The target is the type III secretion apparatus protein InvB; the sequence shown may be one domain of it.

Target sequence: MHYNIAERLRKTLSNMGYPVESSQFDAHSTIEISFTNIPSLYFSVIDDRLWLWSALDWMDSSTFTSWGAELWEELQAALCWVVTGQPVLGQGSEGYELKALVDDHCFDEESRLEELLEGFYVLCVRLSDRFSQSR

Starting nanobody, with each chain numbered straight through from its first residue: QVQLVESGGGLVQAGGSLRLSCAASGFTSGFNFMHWYRQAPGKEREWVAAIFSSGSLPHYADSVKGRFTISRDNAKNTVYLQMNSLKPEDTAVYYCNVRDFYINEPGEDYWGQGTQVTVSS

This is the structural model for those sequences.
Amino acid sequence: MHYNIAERLRKTLSNMGYPVESSQFDAHSTIEISFTNIPSLYFSVIDDRLWLWSALDWMDSSTFTSWGAELWEELQAALCWVVTGQPVLGQGSEGYELKALVDDHCFDEESRLEELLEGFYVLCVRLSDRFSQSR
Amino acid sequence: QVQLVESGGGLVQAGGSLRLSCAASGFTSGFNFMHWYRQAPGKEREWVAAIFSSGSLPHYADSVKGRFTISRDNAKNTVYLQMNSLKPEDTAVYYCNVRDFYINEPGEDYWGQGTQVTVSS
Repeated sequence: MHYNIAERLRKTLSNMGYPVESSQFDAHSTIEISFTNIPSLYFSVIDDRLWLWSALDWMDSSTFTSWGAELWEELQAALCWVVTGQPVLGQGSEGYELKALVDDHCFDEESRLEELLEGFYVLCVRLSDRFSQSR
Repeated sequence: QVQLVESGGGLVQAGGSLRLSCAASGFTSGFNFMHWYRQAPGKEREWVAAIFSSGSLPHYADSVKGRFTISRDNAKNTVYLQMNSLKPEDTAVYYCNVRDFYINEPGEDYWGQGTQVTVSS
């Protein structure tokens, strides 16, 4: 059990140049990392564990009919600092979500959070590029 | 204010090489994602490559993997795309993009004006 996972995340983001006050993020809240033209990434603390996730609002069931094998291939890519080594694509109450349980050792060095964010970000960009363009 | 200036496009025969440059200035943070995108006439814009500003490993679309190399010169704030073994299907306007992100605020997205790459058979 890791005390203050929210504090560890805030400190690491601050060292990367993105200060986050404790009033903006604690053990019961969510940080949004907002971009244009791709879905936001989120860090959430759930049951004292840190999750990195994205709501893929462009995705629906027809995505699997049209692109199931290709989508599966993209999801096989390894991600650093994720407990299972890969993200999970699932259907939540508000739609499809790409999510990853963050390994506690991610915060042992600043470069590890950067590696995690980079890998997750690029996967989101690739999924959007390959599978959302038919609109 | 972020400004992006692409250069290095042109006409080249299939199998040839070109090196694109994107000079960037005006960044307000030390962290961003720099990309190359391309758009052929009548097609949707396509992501080509990305590199994180901290010098992380580069990433590529499957269609260019093994032929294109993205790199960054931090001293010059310049990102490069070395394009080798060019094919006619690589013909497009190539755009440099910087995607800044913000915590709990809307992110920002910057584009250059593009540089034309034409690959003749």

The structures and effects described here are computed by a structure prediction model, not measured, and real binding may differ.

## Trial 1: H35W

The first replacement is in CDR1 of the binder, where His35 sits against the target helix that carries Tyr121. In the starting design, which serves as the first reference, His35 both packs against the target's Tyr121 and hydrogen-bonds to it. H35W puts a larger, aromatic side chain in its place.

The replacement is expected to make little difference, so His35 stays in the reference. In the model, Trp35 still packs on the target's Tyr121 and reaches Val125 as well, but the hydrogen bond to Tyr121 is gone. Elsewhere, the binder's Phe33 gains contact with the target's Val122, while Gly107 loses a backbone-to-backbone hydrogen bond with Ser34. A plausible reading is that the added nonpolar contact roughly pays for the lost polar one.

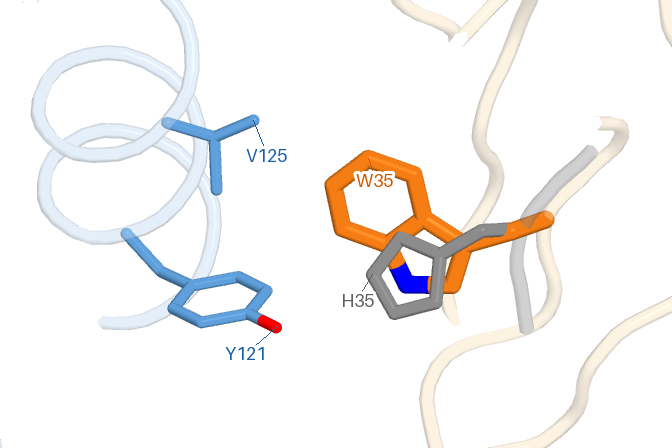
Close-up of H35W, with the old side chain in gray, the new one in orange and the target's Tyr121 and Val125 in blue. The close-ups each come from a single predicted structure, whose polar contacts are dashed; some don't hold up in repeat predictions, and the text doesn't count them.

## Trial 2: F33R

Two positions earlier in CDR1, the binder's Phe33 lies against Phe35, Glu118 and Tyr121 of the target. F33R exchanges this flat, nonpolar ring for a long, positively charged side chain.

The trial is expected to hurt binding, and Phe33 is kept. The model does not settle on a reliable placement for the altered binder, so no new contacts can be read. Arginine could in principle attract the target's Glu118, but it cannot replace an aromatic ring between Phe35 and Tyr121, and that loss probably matters more.

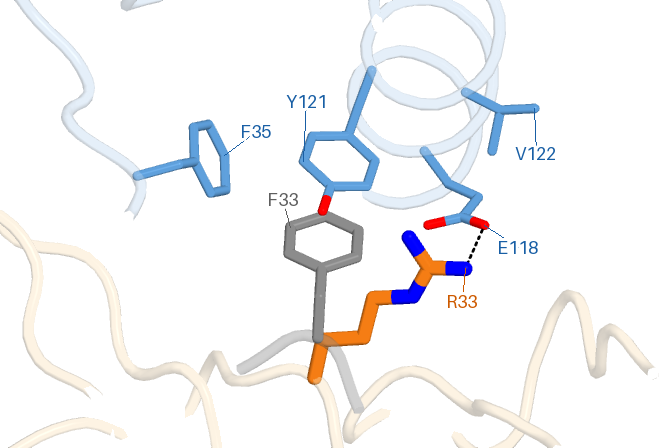
Close-up of F33R beside the target's Phe35, Glu118, Tyr121 and Val122.

## Trial 3: H35Y

This trial returns to the binder's His35, which in the unchanged reference still packs on the target's Tyr121 and hydrogen-bonds to it. H35Y brings in a side chain that is aromatic and also carries a hydroxyl group, so on paper it could offer both kinds of contact.

It is nevertheless expected to hurt, and the reference keeps His35. The predicted placement is too uncertain to show what Tyr35 would touch. Size alone is a poor explanation, since the still larger tryptophan at this position left the prediction about level. The contacts do not explain why tyrosine fares worse.

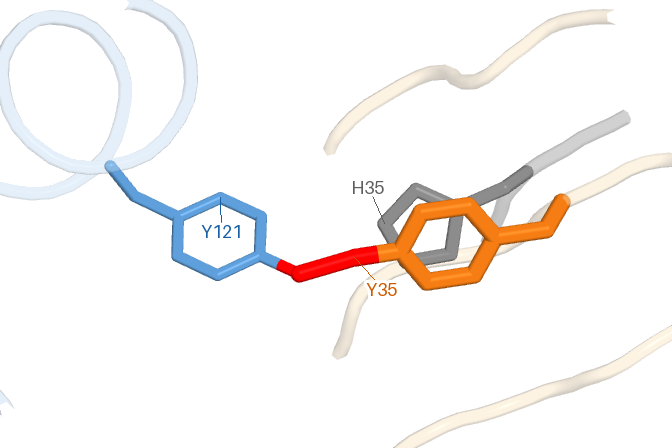
Close-up of H35Y beside the target's Tyr121.

## Trial 4: F33L

Phe33 of the binder is replaced again, this time by another nonpolar residue. The ring it gives up packs on the target's Phe35, Glu118 and Tyr121; F33L keeps the greasy character but is smaller and not aromatic.

Binding is again expected to suffer, and Phe33 remains. As with arginine here, no dependable arrangement of the complex emerges. Leucine's result suggests that being nonpolar is not enough at this position: the breadth of an aromatic ring, facing two aromatic residues of the target, seems to be part of what is needed.

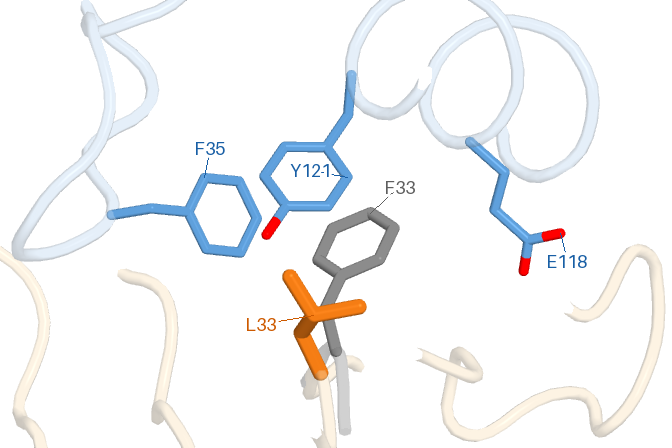
Close-up of F33L beside the target's Phe35, Glu118 and Tyr121.

## Trial 5: F101Y

The next replacement is in CDR3, the binder's longest loop here. Phe101 packs against Tyr18, Ile33 and Phe35 of the target, a largely nonpolar surface. F101Y retains the ring and adds a single hydroxyl group.

Small as it is, the change is expected to hurt, and Phe101 stays. The model gives no trustworthy position for Tyr101 against the target. One likely reason is that the hydroxyl brings polarity to a place where the surroundings are mostly greasy and offer it little in return.

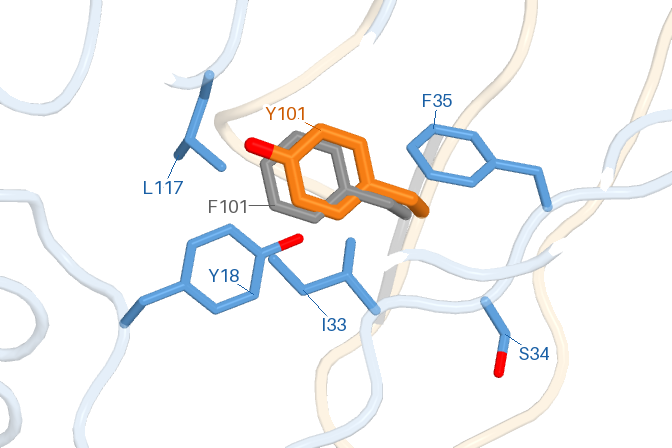
Close-up of F101Y with the target's Tyr18, Ile33, Ser34, Phe35 and Leu117.

## Trial 6: E105N

Further along CDR3, the binder's Glu105 makes only slight contact with the target's Ser34. E105N removes its negative charge and shortens the side chain, while leaving it polar.

This trial, too, is expected to hurt, so glutamate is retained. No reliable complex is predicted from which to read the contacts of Asn105. Because Glu105 touches so little of the target to begin with, its contacts do not account for the result.

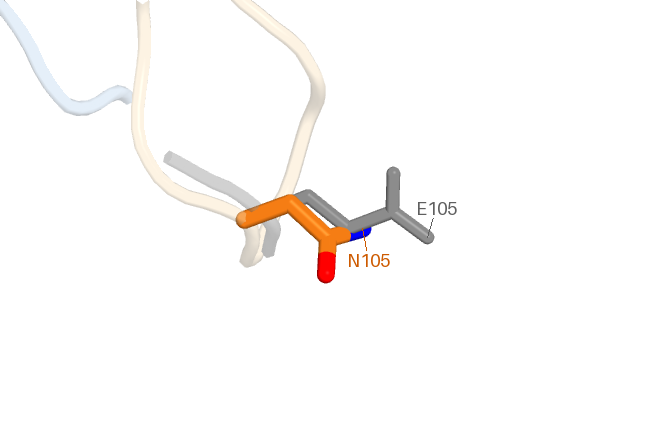
Close-up of E105N, where no target residue lies near enough to be drawn.

## Trial 7: F52T

In CDR2, the binder's Phe52 rests on two acidic residues of a target helix, Glu114 and Glu118. F52T replaces the large ring with a small side chain that carries a hydroxyl group.

Here the replacement is expected to help, and Thr52 enters the reference. It hydrogen-bonds to the target's Glu118 and still packs on it, though contact with Glu114 is lost. Nearby, the binder's Leu57 now packs on Glu118 too. The likely reason is a match in polarity: next to glutamates, a small polar group can offer something that a greasy ring cannot.

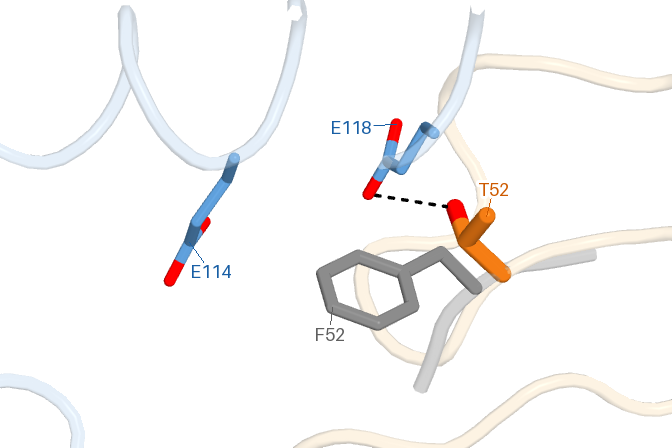
Close-up of F52T beside the target's Glu114 and Glu118.

## Trial 8: Y102K

With Thr52 in place, attention moves back to CDR3. The binder's Tyr102 lies along the target strand that includes Glu32, Ile33 and Ser34, touching each of them only lightly. Y102K trades its ring for a flexible, positively charged chain.

The outcome is expected to be about even, and Tyr102 is kept. Lys102 shows a backbone-to-backbone hydrogen bond with the target's Ser34, while the binder's Gly107 loses one to the same residue. The binder's Lys65 also no longer sits near the like-charged Arg126 of the target. With the side chain contributing so little before the change, a small effect is unsurprising.

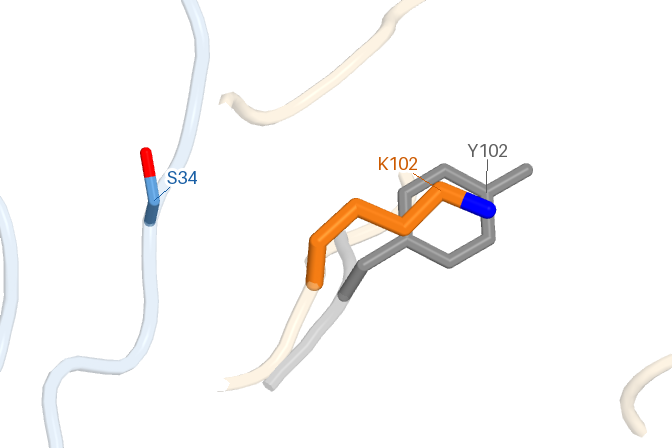
Close-up of Y102K beside the target's Ser34.

## Trial 9: F101M

The binder's Phe101 is replaced a second time. In the reference it still packs on the target's Tyr18, Ile33 and Phe35. F101M substitutes a flexible, unbranched side chain that is nonpolar but has no ring.

This one is expected to help, and Met101 joins Thr52 in the reference. It packs on the same three target residues as phenylalanine did. The binder's Ile103 gains contact with Leu13 of the target, whereas Gly107 gives up its backbone hydrogen bond with Ser34. Methionine's flexibility may let it fit this greasy surface well; unlike tyrosine, it does so without adding a hydroxyl group.

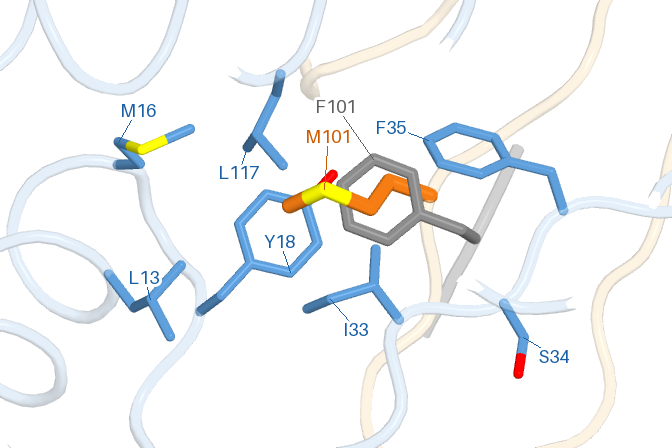
Close-up of F101M with the target's Leu13, Met16, Tyr18, Ile33, Ser34, Phe35 and Leu117.

## Trial 10: D109T

Near the end of CDR3, the binder's Asp109 packs on Thr36 in a target loop and hydrogen-bonds to it through its own backbone. D109T swaps the acidic side chain for a neutral one of similar size.

The replacement is expected to hurt, and Asp109 stays. Thr109 makes only glancing contact with the target's Thr36, and the backbone hydrogen bond disappears. Since that bond did not involve the side chain, the loss may reflect a shift of the loop rather than the missing charge itself.

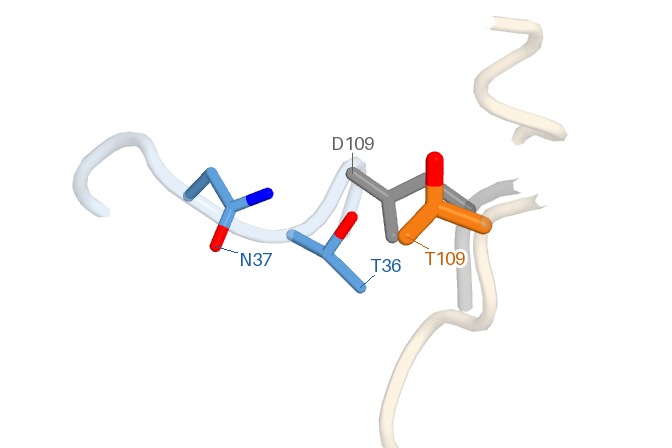
Close-up of D109T beside the target's Thr36 and Asn37.

## Trial 11: L57I

In CDR2, the binder's Leu57 lies at the edge of the contact, just brushing Glu118 of the target. L57I rearranges the same number of carbon atoms into a differently branched side chain.

No real change is expected, and Leu57 is kept. Ile57 packs more fully on the target's Glu118, and the binder's Lys65 is no longer close to the like-charged Arg126. Neither difference appears to count for much, perhaps because the two side chains are so alike in size and character.

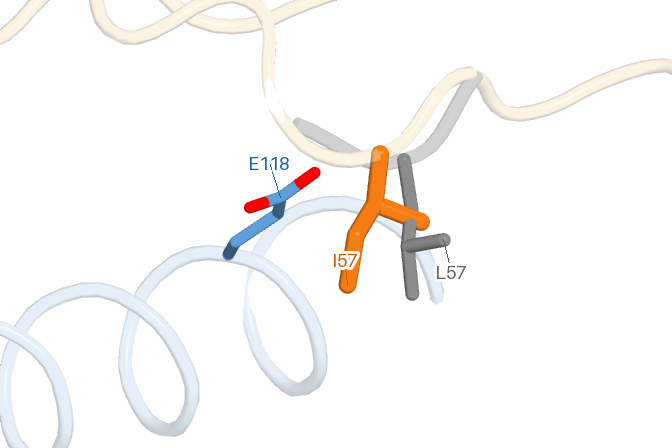
Close-up of L57I beside the target's Glu118.

## Trial 12: I103V

The binder's Ile103, in CDR3, is surrounded by target residues: it packs on Leu13, Tyr18, Val20, Ile31 and Ile33. I103V trims it by one carbon and leaves it branched and nonpolar.

The prediction comes out about level, so Ile103 remains. Val103 keeps its packing on Tyr18 and Ile31 of the target but loses the contacts with Leu13, Val20 and Ile33. The shorter list might suggest a cost, yet none is predicted; the preserved nonpolar character may be what counts most.

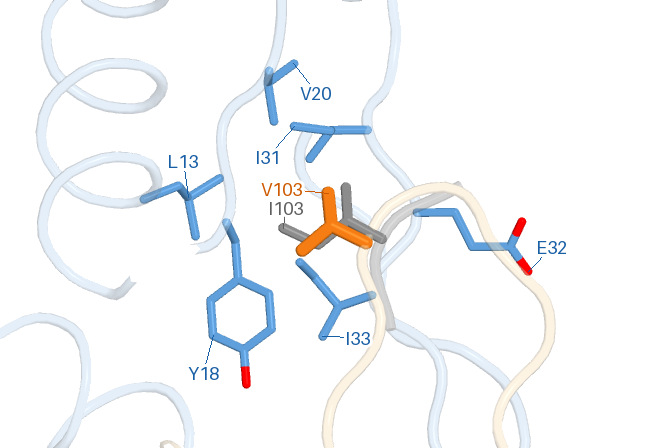
Close-up of I103V with the target's Leu13, Tyr18, Val20, Ile31, Glu32 and Ile33.

## Trial 13: E108K

Next to Asp109 in CDR3, the binder's Glu108 meets the target through its backbone, which hydrogen-bonds to Thr36. E108K reverses the charge of the side chain.

Even so, the two versions are expected to bind about equally well, and Glu108 is retained. Lys108 only grazes the target's Thr36, without the backbone hydrogen bond. The side chain makes no listed charge contact with the target in either form, which may be why reversing its charge matters little.

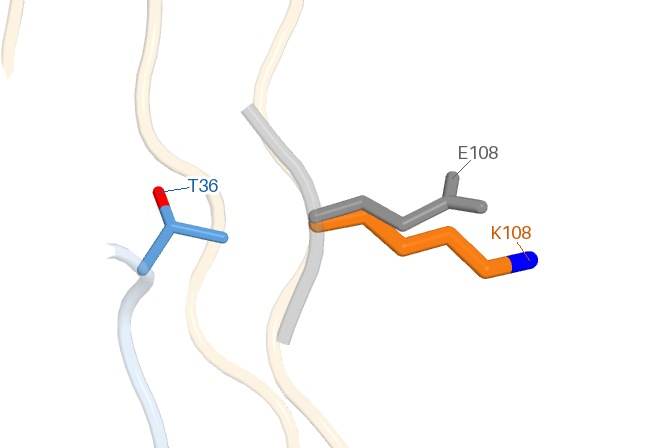
Close-up of E108K beside the target's Thr36.

## Trial 14: F33R

F33R is tried once more, now in a reference that carries Thr52 and Met101. The binder's Phe33 has the same neighbors as before: Phe35, Glu118 and Tyr121 of the target.

Arginine is expected to hurt badly here, a larger drop than in the earlier trial, and Phe33 stays. Once more the model finds no dependable placement. The repeat supports the earlier inference that a long, charged chain is a poor substitute for a ring at this site, though the contacts do not show why the penalty is greater this time.

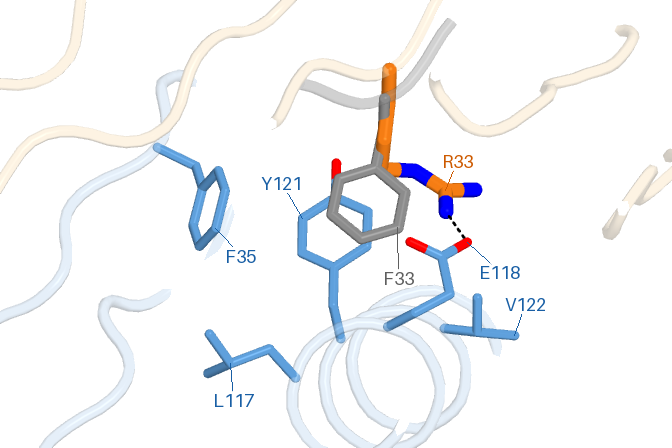
Close-up of F33R, in the updated reference, with the target's Phe35, Leu117, Glu118, Tyr121 and Val122.

## Trial 15: F31N

At the start of the CDR1 contact, the binder's Phe31 packs on Met16, Tyr18, Glu114 and Leu117 of the target, and its backbone hydrogen-bonds to Tyr18. F31N replaces the ring with a small polar side chain.

The trial is expected to hurt, and Phe31 is kept. Asn31 does gain a hydrogen bond from its side chain to the backbone of the target's Met16, and the backbone bond to Tyr18 survives. But packing on Glu114 and Leu117 is lost, and the binder's Ile103 lets go of Leu13 and Val20. The new polar contact probably does not make up for the nonpolar surface given away.

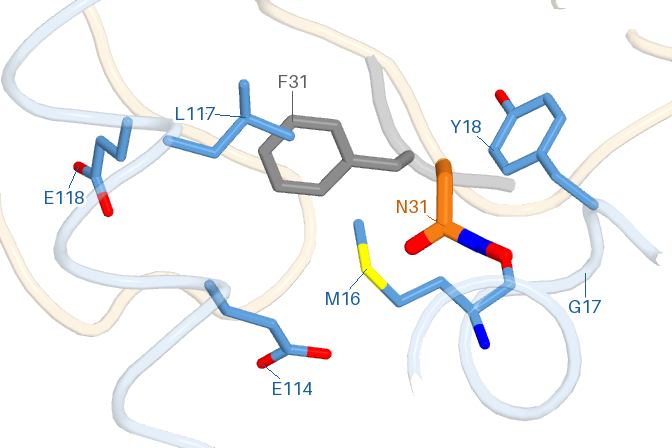
Close-up of F31N with the target's Met16, Gly17, Tyr18, Glu114, Leu117 and Glu118.

## Trial 16: R99D

Arg99, at the beginning of the binder's CDR3 contact, packs on Phe35, Thr36 and Tyr121 of the target. Its side chain also hydrogen-bonds to the backbone of Thr36 and to Tyr121. R99D replaces this long, positive side chain with a short, negative one.

The replacement is expected to help greatly, and Asp99 is carried forward. It keeps the hydrogen bonds to Thr36 and Tyr121 and adds packing on Asn37 and a hydrogen bond to that residue's backbone. The binder's Tyr37 and Asn97 now hydrogen-bond to the target's Asn37 as well, and Phe31 reaches Phe35. A compact acidic group seems to suit this polar corner better than a long basic one, although the contacts alone may not explain so large a gain.

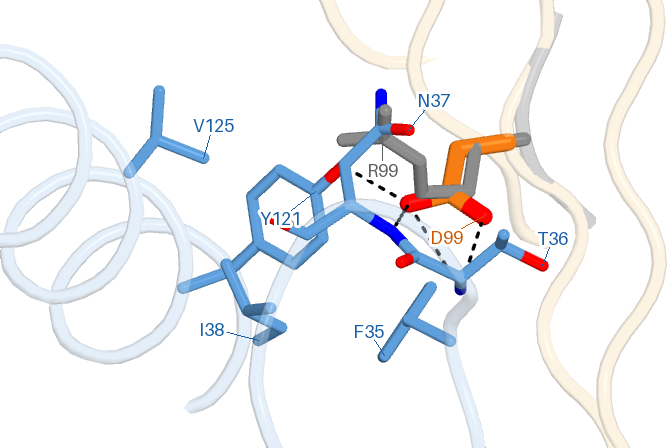
Close-up of R99D with the target's Phe35, Thr36, Asn37, Ile38, Tyr121 and Val125.

## What this target wants from a binder

The best design overall is the one reached with R99D. It carries F52T/F101M/R99D relative to the start and is predicted to bind far better.

Final nanobody: QVQLVESGGGLVQAGGSLRLSCAASGFTSGFNFMHWYRQAPGKEREWVAAITSSGSLPHYADSVKGRFTISRDNAKNTVYLQMNSLKPEDTAVYYCNVDDMYINEPGEDYWGQGTQVTVSS

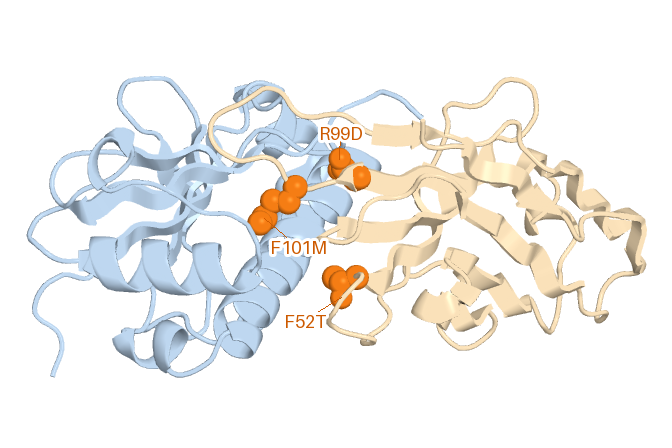
The whole final complex, with the target in pale blue, the binder in pale orange and the side chains that differ from the start as orange spheres.

The predictions favor a binder that presents nonpolar side chains to the target's greasy patches and small polar ones to its edges. Position 33 asks most clearly for an aromatic ring, facing Phe35 and Tyr121 of the target: both arginine and leucine are expected to hurt there. Phenylalanine is also preferred at position 31, where asparagine gives up packing. Position 101, against Tyr18, Ile33 and Phe35, favors a nonpolar side chain, with methionine ahead of phenylalanine and tyrosine a poor choice. Position 103 accepts isoleucine or valine about equally; nothing polar is tried there.

Polar needs are more local. Threonine suits position 52 beside the target's Glu118, and aspartate suits position 99 beside Thr36, Asn37 and Tyr121. Aspartate is also worth keeping at 109, where threonine is expected to hurt, and glutamate at 105, though the reason there is unclear. At position 35, histidine and tryptophan come out level while tyrosine does worse, so aromaticity alone is no guide.

Positions 57, 102 and 108 appear more forgiving, at least toward the single replacement tried at each, and may leave room for other aims. What the predictions advise against is putting charge or extra polarity into the nonpolar contacts at 31, 33 and 101, or assuming that a similar-looking residue will behave the same way.